Editing an antibody against a phage HP1 protein

The surface this antibody covers is largely helical: two helices joined by a short loop, and another helix from further along the chain, with hydrophobic side chains set among polar and charged ones. It belongs to the uncharacterized 11.3 kDa protein in the lys 3' region of Haemophilus phage HP1. All structures and outcomes here are computed, not measured, and real binding may differ.

Target sequence: MEKTQAQSLLEKLTGNLKDSVTLNVAGVDFTFIRDNAAYDQMLNDIESNNKVTPIKDYLLAIVAREQKEALLEIIHVPTLAAQLAAKVNEVFVPEIQITVKN

Starting antibody Fv: VH: QVQLVQSGAEVKKPGSSVKVSCKASGYIGLIAIVSWVRQAPGQGLEYLGIILTLFNYTNYNEKFKGRVTITADKSTSTAYMELSSLRSEDTAVYYCARIDISEDDDGAALYVWGQGTMVTVSS VL: DVVMTQSPLSLPVTLGQPASISCRSSQSLVDSNGNTYLYWFQQRPGQSPRRLIYKVSPDDSGVPDRFSGSGSGTDFTLKISRVEAEDVGVYYCMQDLQRPYTFGQGTKLEIK

The predicted pose of the binder on its target:
Amino acid sequence: MEKTQAQSLLEKLTGNLKDSVTLNVAGVDFTFIRDNAAYDQMLNDIESNNKVTPIKDYLLAIVAREQKEALLEIIHVPTLAAQLAAKVNEVFVPEIQITVKN
Amino acid sequence: QVQLVQSGAEVKKPGSSVKVSCKASGYIGLIAIVSWVRQAPGQGLEYLGIILTLFNYTNYNEKFKGRVTITADKSTSTAYMELSSLRSEDTAVYYCARIDISEDDDGAALYVWGQGTMVTVSS
Amino acid sequence: DVVMTQSPLSLPVTLGQPASISCRSSQSLVDSNGNTYLYWFQQRPGQSPRRLIYKVSPDDSGVPDRFSGSGSGTDFTLKISRVEAEDVGVYYCMQDLQRPYTFGQGTKLEIK
């Protein structure tokens, strides 16, 4: 199977990215599953509303299904949603070098 | 309370670029929206764009057709706005403004403005 | 783009008298949850803008209670019950419901 230039670039950009991340929160493990569409929806909702609620919704949407109720019990602890999102972001959102060529 | 301090005034020739900084100090939330707004002499306010910190998400006013670039440096709590291909009509005071996204999210988030940076574009 | 239209653009007022500034949007500023994304800013001569009123009516911290906001949908009003000398400046309405965020033209309040 021959790859196009676009397929090779995509593999380079995503080749070291995991499809899940497990975070330990005060001794309890939560597993989050990559969902780029949910990420994009969160960004749009934050800008429109100036709220932290879209961040909570994002984390609840991407946490392993069997852990959603447990996450809901703690997600409202002050700053927790932002802290979890920052850690998930380190894994799911690559830092891509983009420069202007003149 | 958050305070925003901007870089000093600039005089530029047409066709060049300018980069204005906006440093936040004091109480700083983990996630914020930093907006850039300008005001030409004797004129009203005009939105340039935003950056959502933490996520490095930007959104620009299409009026500027890709001449504006907004970035942030989390380690220094500083946002930057660069305007390229300067024209005389870009002469204005450039402001940054910040809203920290609150945990309670009731719409009472702080909205703090920098002191402004005069950019003069002349031959 | 959402067009924000203020009237009047110039507002000379006698000290101690009331003032009223109108702002109209080209489309509703209400989201699906019933929140209305209309803000008022004051810019005193030689200063940066400051927020007076968020989401139509609540005053920001430190804003004198002589300032009040009202309105719904597309029509909004900023009122100053008794104008003081420190109120001289330009007043802007703004919407942040839709991109790009947009401002009214400004209303210059002066003491006559």
């Amino acid at each position: 199977m021959e790859k196009t230039q676009a397929q090779s670039l995509l593999e380079k950009l995503t080749g070291n990215l995991k499809d899940s991340v497990t975070l330990n929160v005060a001794g309890v493990d939560f597993t989050f599953i990559r969902d780029n569409a949910a990420y994009d929806q969160m960004l749009n909702d934050i800008e429109s509303n100036n709220k932290v609620t879209p961040i909570k919704d994002y984390l609840l949407a991407i946490v392993a299904r069997e852990q959603k109720e447990a996450l809901l019990e703690i997600i409202h602890v002050p700053t927790l949603a932002a802290q979890l999102a920052a850690k998930v972001n380190e894994v799911f959102v690559p830092e891509i070098q983009i420069t202007v060529k003149n | 309370q958050v305070q925003l301090v901007q870089s000093g005034a600039e005089v530029k020739k047409p066709g060049s670029s300018v980069k204005v900084s906006c440093k936040a100090s004091g109480y700083i939330g983990l996630i914020a929206i930093v907006s850039w707004v300008r005001q030409a002499p004797g004129q009203g306010l005009e939105y340039l764009g935003i950056i959502l910190t933490l996520f490095n998400y930007t959104n620009y006013n299409e009026k500027f057709k890709g001449r504006v670039t907004i970035t942030a440096d989390k380690s220094t709590s500083t946002a930057y706005m660069e305007l390229s291909s300067l024209r005389s009509e870009d002469t204005a005071v450039y402001y940054c403004a910040r809203i920290d996204i609150s945990e309670d999210d009731d719409g009472a988030a702080l909205y703090v403005w920098g002191q402004g940076t005069m950019v003069t574009v002349s031959s | 783009d959402v067009v924000m239209t203020q009237s009047p653009l110039s507002l000379p007022v006698t000290l101690g008298q009331p003032a009223s500034i109108s702002c109209r949007s080209s489309q509703s500023l209400v989201d699906s949850n019933g929140n209305t994304y209309l803000y008022w800013f004051q810019q005193r001569p030689g200063q940066s803008p400051r927020r007076l009123i968020y989401k139509v009516s609540p005053d920001d911290s430190g804003v004198p209670d002589r300032f009040s906001g009202s309105g719904s949908g597309t029509d909004f009003t900023l009122k100053i019950s008794r104008v003081e000398a420190e109120d001289v400046g330009v007043y802007y309405c703004m919407q942040d419901l839709q991109r790009p965020y947009t401002f009214g033209q400004g209303t210059k309040l002066e003491i006559k």

Numbering runs sequentially along each chain. Antibody residues are marked heavy-chain or light-chain, and all others are the target's. Each step edits the working design, meaning the best one so far.

Step 1 makes heavy-chain L52->V, heavy-chain E103->L and light-chain Y101->H. The leucine, in CDR-H2, rests on target I46, the glutamate, in CDR-H3, lies against V52, and the tyrosine, in CDR-L3, has no lasting contact. Once the edits are in, the antibody is predicted to bind about as before, so they are not kept. Valine still reaches I46, while the new leucine only grazes T79 and the histidine brushes N50, apparently adding little useful surface.

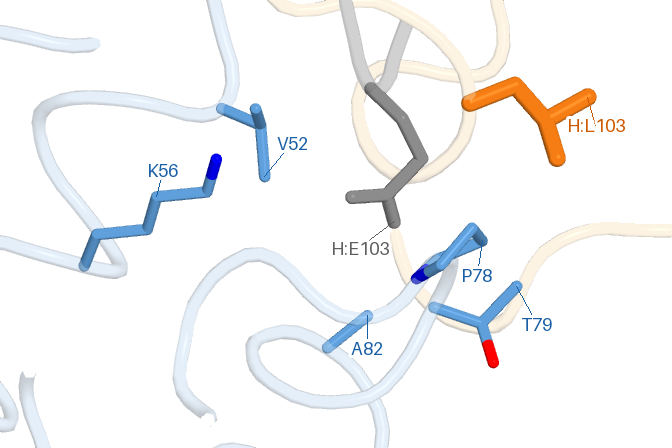
Heavy-chain E103->L, with the old side chain gray, the new one orange, and target residues including V52 and T79 blue. Here and below, any dashes link polar atoms that lie close in one sampled model; some don't hold up in repeat predictions, and the text doesn't count them.

Step 2 combines heavy-chain I31->Y, F55->Y and D105->W with light-chain R99->N. The isoleucine touches target I55 and A82, the phenylalanine covers Y39, M42 and L43, the aspartate meets K51, and the arginine meets E47. Against the working design, predicted binding is weaker. The variant cannot be placed reliably, so its contacts are unknown. Added bulk or the removal of complementary charges could be responsible.

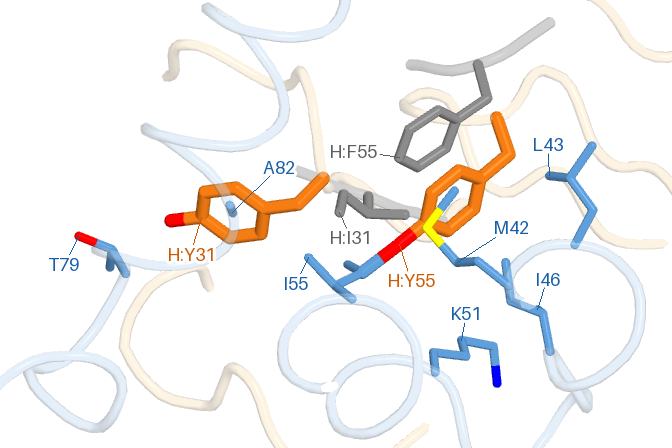
Heavy-chain F55->Y and I31->Y, with target M42, L43, I55 and A82.

Step 3 makes heavy-chain L52->S, L54->I and I101->D, plus light-chain Y101->K. The leucines sit on target I46 and A86 respectively, the isoleucine spans N50, K51 and V52, and the tyrosine has no regular partner. Judged against the working design, the modelled hold is looser. The new pose is uncertain, but trading two hydrophobic contact residues for polar ones plausibly makes the interface costlier to bury.

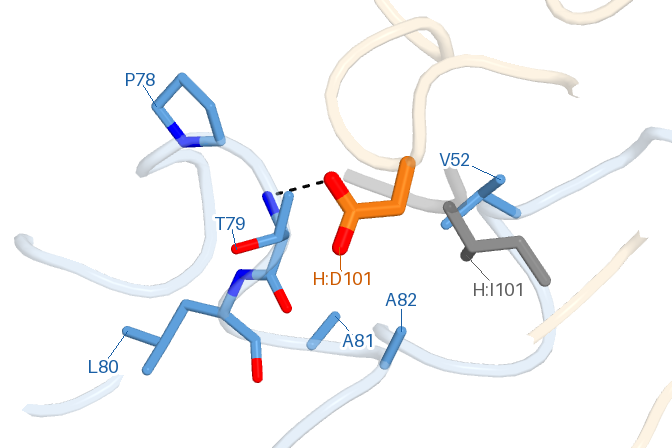
Heavy-chain I101->D, with the old binder overlaid on the new pose, near target V52, P78 and T79.

Step 4 tries heavy-chain Y57->M with light-chain D31->Y and R99->L. The tyrosine lies on target L43 and hydrogen-bonds to E47, the aspartate skims N49, and the arginine leans on E47. The prediction is a loss of affinity. No dependable structure emerges, though two of the edits remove polar partners of E47, which may leave its charge poorly satisfied.

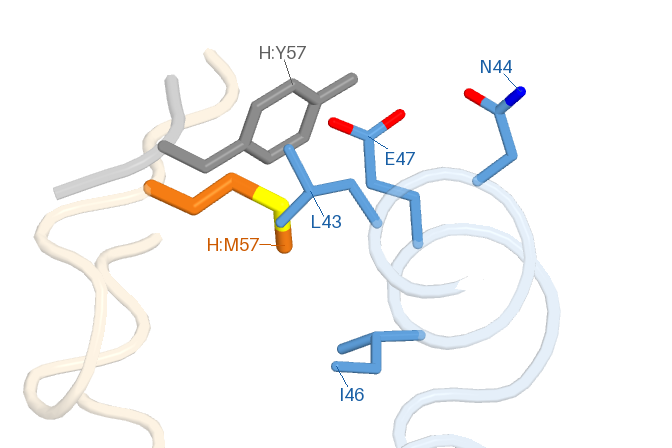
Heavy-chain Y57->M, with target L43, N44, I46 and E47.

Step 5 makes heavy-chain Y57->R alone, replacing the same ring beside target L43 and E47. The computed binding outlook is negative. Arginine might seem a natural partner for a glutamate, but the complex is too uncertain to show any pairing. With these neighbors, a flexible charged chain apparently cannot stand in for the ring.

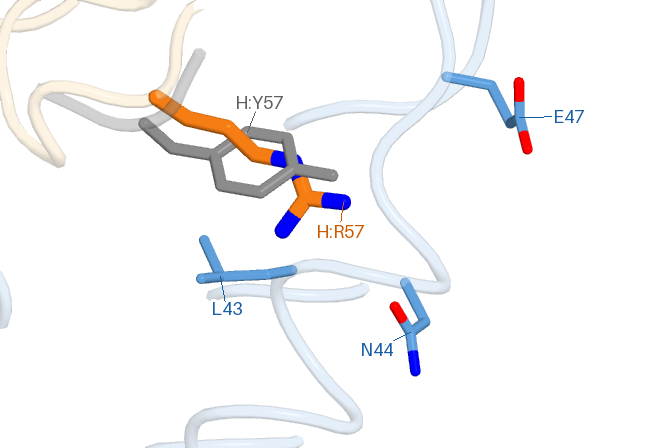
Heavy-chain Y57->R, with target L43, N44 and E47.

Step 6 brings heavy-chain S102->P and A109->S together with light-chain D96->T. The old serine grazes target V52, the alanine has no persistent contact, and the aspartate hydrogen-bonds to N50. With these edits, predicted binding improves, and all three enter the working design. The new residues touch little: proline brushes N50 and V52, and threonine brushes S48. Elsewhere, heavy-chain F55 reaches A85, heavy-chain D105 hydrogen-bonds to T53, and light-chain Y101 hydrogen-bonds to E47. Proline restricts the backbone and may steady CDR-H3, although no single edit can be credited.

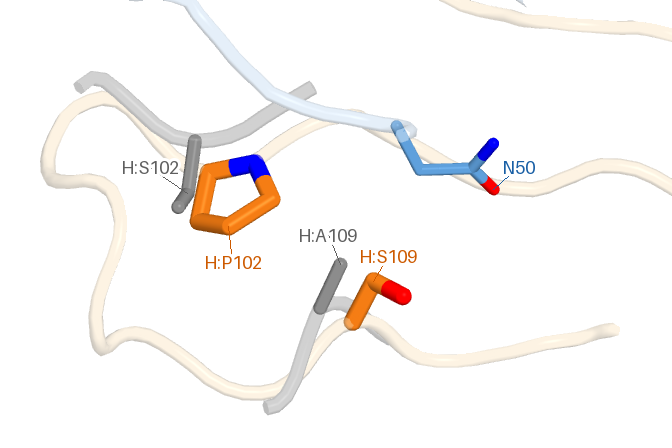
Heavy-chain S102->P and A109->S, with target N50.

Step 7 is light-chain Y37->F, which removes the hydroxyl from a CDR-L1 tyrosine that lies on target S48 and N49 and hydrogen-bonds to the latter. Once it is made, the antibody is expected to bind more loosely. The pose shifts, the ring moves to K51, and heavy-chain I31 leaves target I55. The hydroxyl probably helps position this version of the antibody.

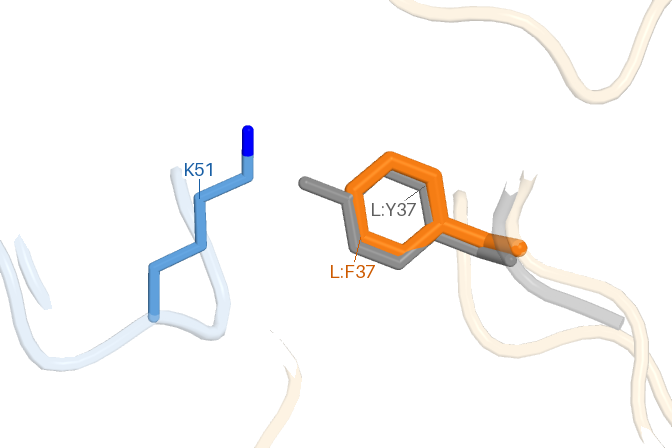
Light-chain Y37->F near target K51, with the old binder overlaid on the new pose.

Step 8 repeats light-chain Y37->F alongside heavy-chain Y57->S and I101->L. The heavy-chain tyrosine touches target L43 and bonds to E47, and the isoleucine lies on N50 and K51. Compared with the working design, predicted binding is roughly equivalent, so nothing is carried forward. Phenylalanine now stays on S48 and N49, serine keeps L43, and leucine keeps N50. Heavy-chain D105 gains a salt bridge to K56, which may help offset hydrogen bonds lost elsewhere.

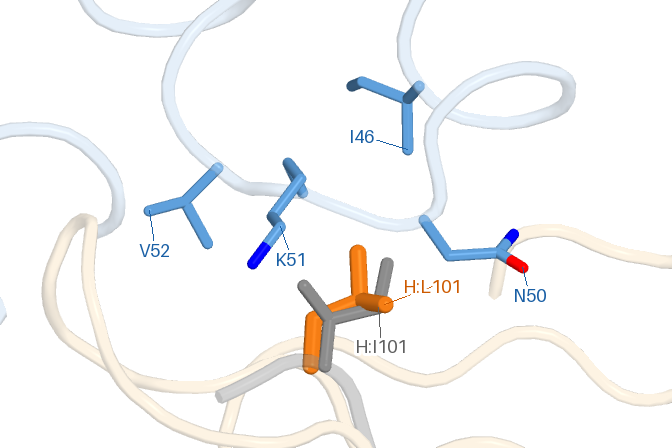
Heavy-chain I101->L, with target I46, N50, K51 and V52.

Step 9 makes heavy-chain L52->I, Y57->R and I101->L, plus light-chain Y101->R. In that order, the old residues contact target I46, then L43 and E47, then N50 and K51, and finally both the side chain and backbone of E47. Judged against the working design, the predicted hold is firmer, and all four edits are kept.

The new isoleucine covers L43 as well as I46, and the heavy-chain arginine lies along L43 while forming a salt bridge with D40. Leucine preserves the loop contacts, and the light-chain arginine retains the bond to the E47 backbone. Heavy-chain N59 gains a hydrogen bond to E47, while light-chain Y37 loses its bond to N49. Heavy-chain Y57->R was unfavorable alone in step 5, so its value probably depends on surroundings that let it reach D40.

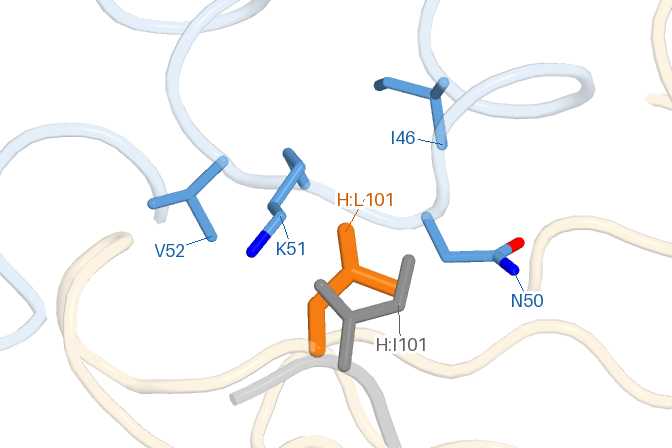
Heavy-chain I101->L, beside target I46, N50, K51 and V52.

Step 10 tries heavy-chain I31->V and T58->P with light-chain D59->R and R99->K. The isoleucine touches target A82, the threonine and aspartate make no sustained contact, and the old arginine bonds to N44 and pairs with the charge of E47. Predicted affinity is about level, and the working design stands. Valine touches I55 instead, and lysine reproduces both polar interactions, suggesting that either positive side chain can serve here.

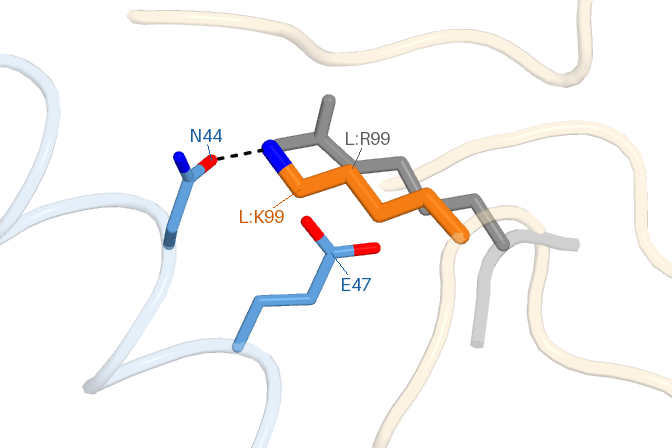
Light-chain R99->K, with target N44 and E47.

Step 11 combines heavy-chain I33->L and R57->S with light-chain P58->N and R99->K. The isoleucine, in CDR-H1, sits on target I46 and N50, the heavy-chain arginine pairs with D40, the proline has no stable contact, and the light-chain arginine holds N44 and E47. The modelled outlook for binding is negative. Lysine again keeps its partners and leucine keeps I46, but serine retains only L43. Losing the D40 salt bridge is a plausible cause, as is losing the bond from heavy-chain N59 to E47.

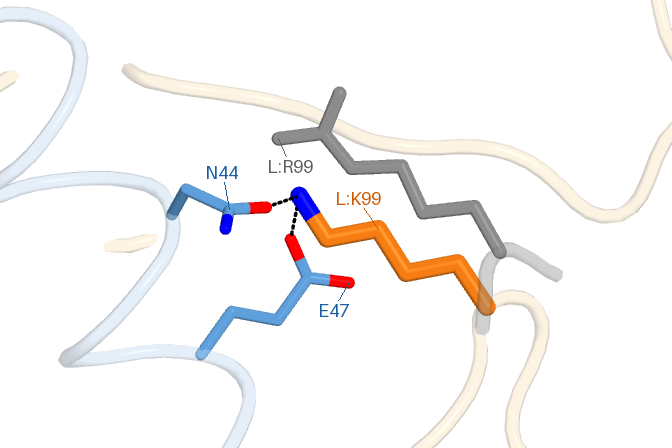
Light-chain R99->K, beside target N44 and E47.

Step 12 takes heavy-chain I33->L on its own, again starting from contacts with target I46 and N50. With this edit, computed binding improves, and it joins the working design. Leucine lies against I46 and E47, while heavy-chain L101 also reaches I46 and heavy-chain F55 reaches N89. Moving the side-chain branch outward seems to improve the fit around I46. The other edits in step 11 evidently masked a useful change.

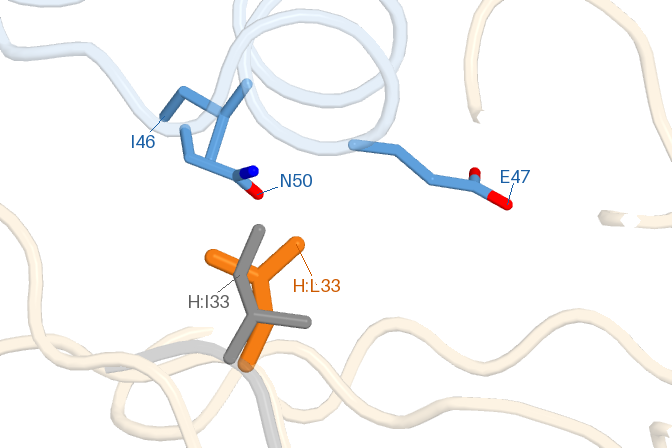
Heavy-chain I33->L, with target I46, E47 and N50.

Step 13 makes heavy-chain I52->V and L101->Y with light-chain Y37->N. The isoleucine covers target L43, I46 and E47, the leucine covers I46, N50 and K51, and the tyrosine covers S48 and N49. Once these are replaced, the antibody is predicted to bind far more loosely. There is no trustworthy pose to explain why, but shrinking two contact residues while enlarging another could spoil the fit.

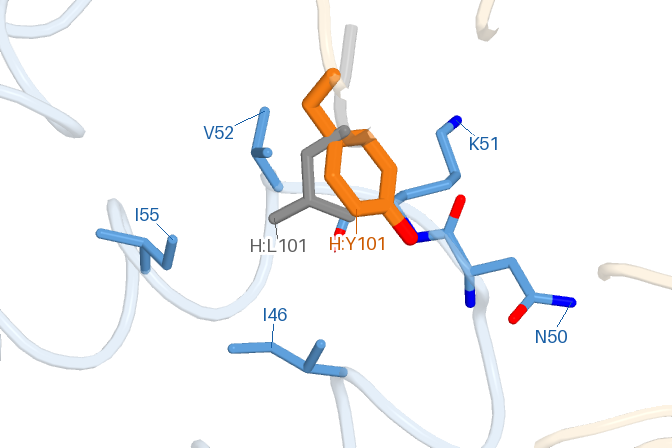
Heavy-chain L101->Y, with target I46, N50, K51, V52 and I55.

Step 14 is heavy-chain I52->N alone, at the position over target L43, I46 and E47. Against the working design, predicted binding is far weaker. Asparagine only skims L43 and I46, and heavy-chain L33 loses E47. Asparagine is not much smaller than isoleucine, so the likely problem is a polar amide facing hydrophobic side chains that offer it no hydrogen bonds.

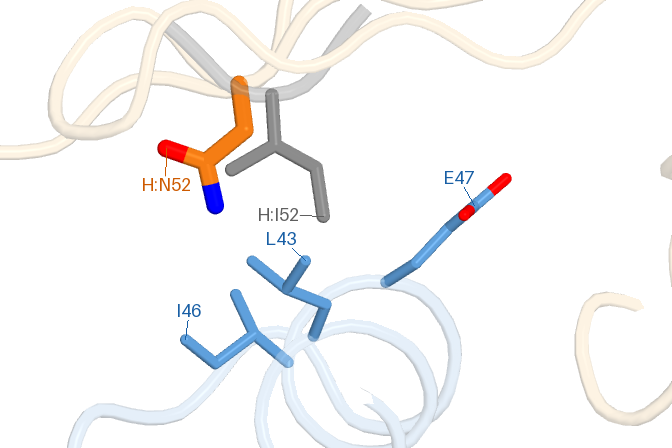
Heavy-chain I52->N, with target L43, I46 and E47.

Step 15 makes heavy-chain I31->V and R57->T with light-chain R101->Y. The isoleucine touches target A82, the heavy-chain arginine engages D40 and L43, and the light-chain arginine bonds to N50 and the E47 backbone. The prediction is an affinity loss. Valine makes only glancing contacts, threonine keeps L43 without D40, and tyrosine bonds to E47 but not N50. As in step 11, the missing salt bridge is a suspect, though it is not isolated.

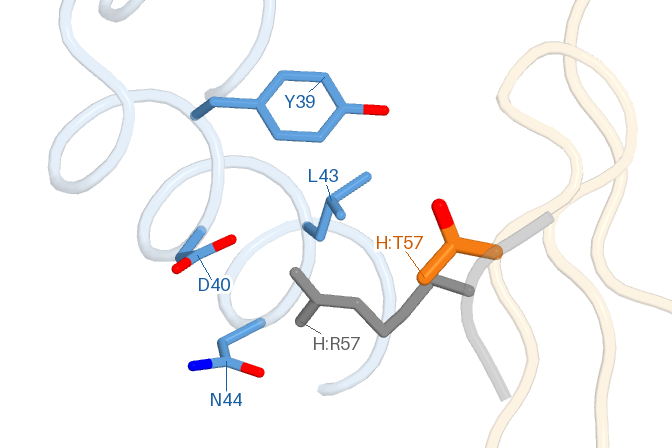
Heavy-chain R57->T, with target Y39, D40, L43 and N44.

Step 16 combines heavy-chain I52->L and P102->G with light-chain Y37->F and T96->S. The isoleucine spans target L43, I46 and E47, the proline brushes N50 and V52, the tyrosine rests on S48 and N49, and the threonine bonds to the S48 backbone. Judged against the working design, the modelled hold is far looser. Both light-chain replacements keep their partners, but leucine reaches only I46 and glycine just grazes V52. Reduced packing and a more flexible CDR-H3 may both contribute.

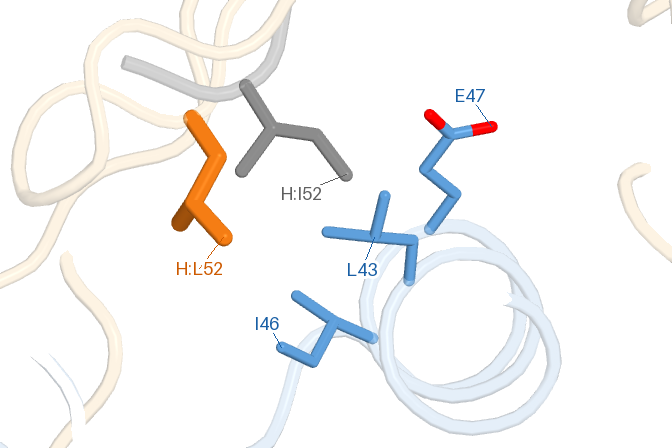
Heavy-chain I52->L, with target L43, I46 and E47.

The best design is the one from step 12. It carries heavy-chain I33->L, L52->I, Y57->R, I101->L, S102->P and A109->S, with light-chain D96->T and Y101->R. Its predicted binding is far better than that of the starting antibody, and its interface is modelled with moderate confidence.

Final sequence: VH: QVQLVQSGAEVKKPGSSVKVSCKASGYIGLIALVSWVRQAPGQGLEYLGIIITLFNRTNYNEKFKGRVTITADKSTSTAYMELSSLRSEDTAVYYCARIDLPEDDDGASLYVWGQGTMVTVSS VL: DVVMTQSPLSLPVTLGQPASISCRSSQSLVDSNGNTYLYWFQQRPGQSPRRLIYKVSPDDSGVPDRFSGSGSGTDFTLKISRVEAEDVGVYYCMQTLQRPRTFGQGTKLEIK

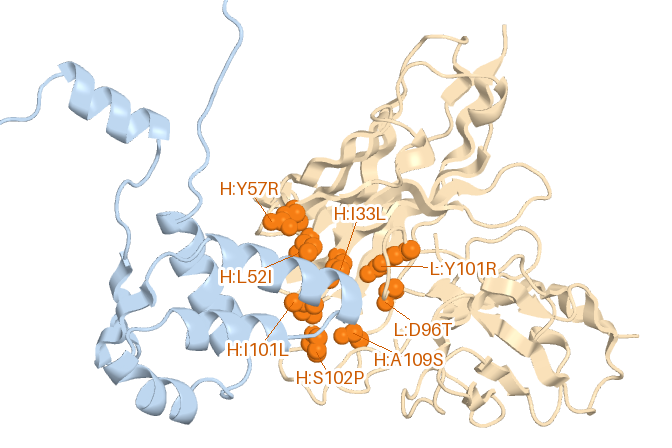
The whole final complex, with the target pale blue, the antibody pale orange, and side chains that differ from the start as orange spheres.

The predictions favor a hydrophobic center over target L43 and I46, supplied by leucine at heavy-chain 33, isoleucine at heavy-chain 52 and leucine at heavy-chain 101, with heavy-chain F55 alongside. Single edits give the clearest evidence for the first two: shape matters at heavy-chain 33, and a polar replacement is very costly at heavy-chain 52.

Around that center, they favor partners for the target's charged and polar groups. Arginine at heavy-chain 57 meets D40 when its surroundings allow, arginine or lysine at light-chain 99 meets N44 and E47, light-chain R101 bonds to E47 and N50, and heavy-chain D105 engages T53 and K56. Tyrosine is the safest choice at light-chain 37, and proline at heavy-chain 102 appears helpful, though it is only tested in groups. Also on grouped evidence, the predictions argue against aspartate or tyrosine at heavy-chain 101, against removing the positive charge at light-chain 99, and against shortening heavy-chain 57 once it reaches D40.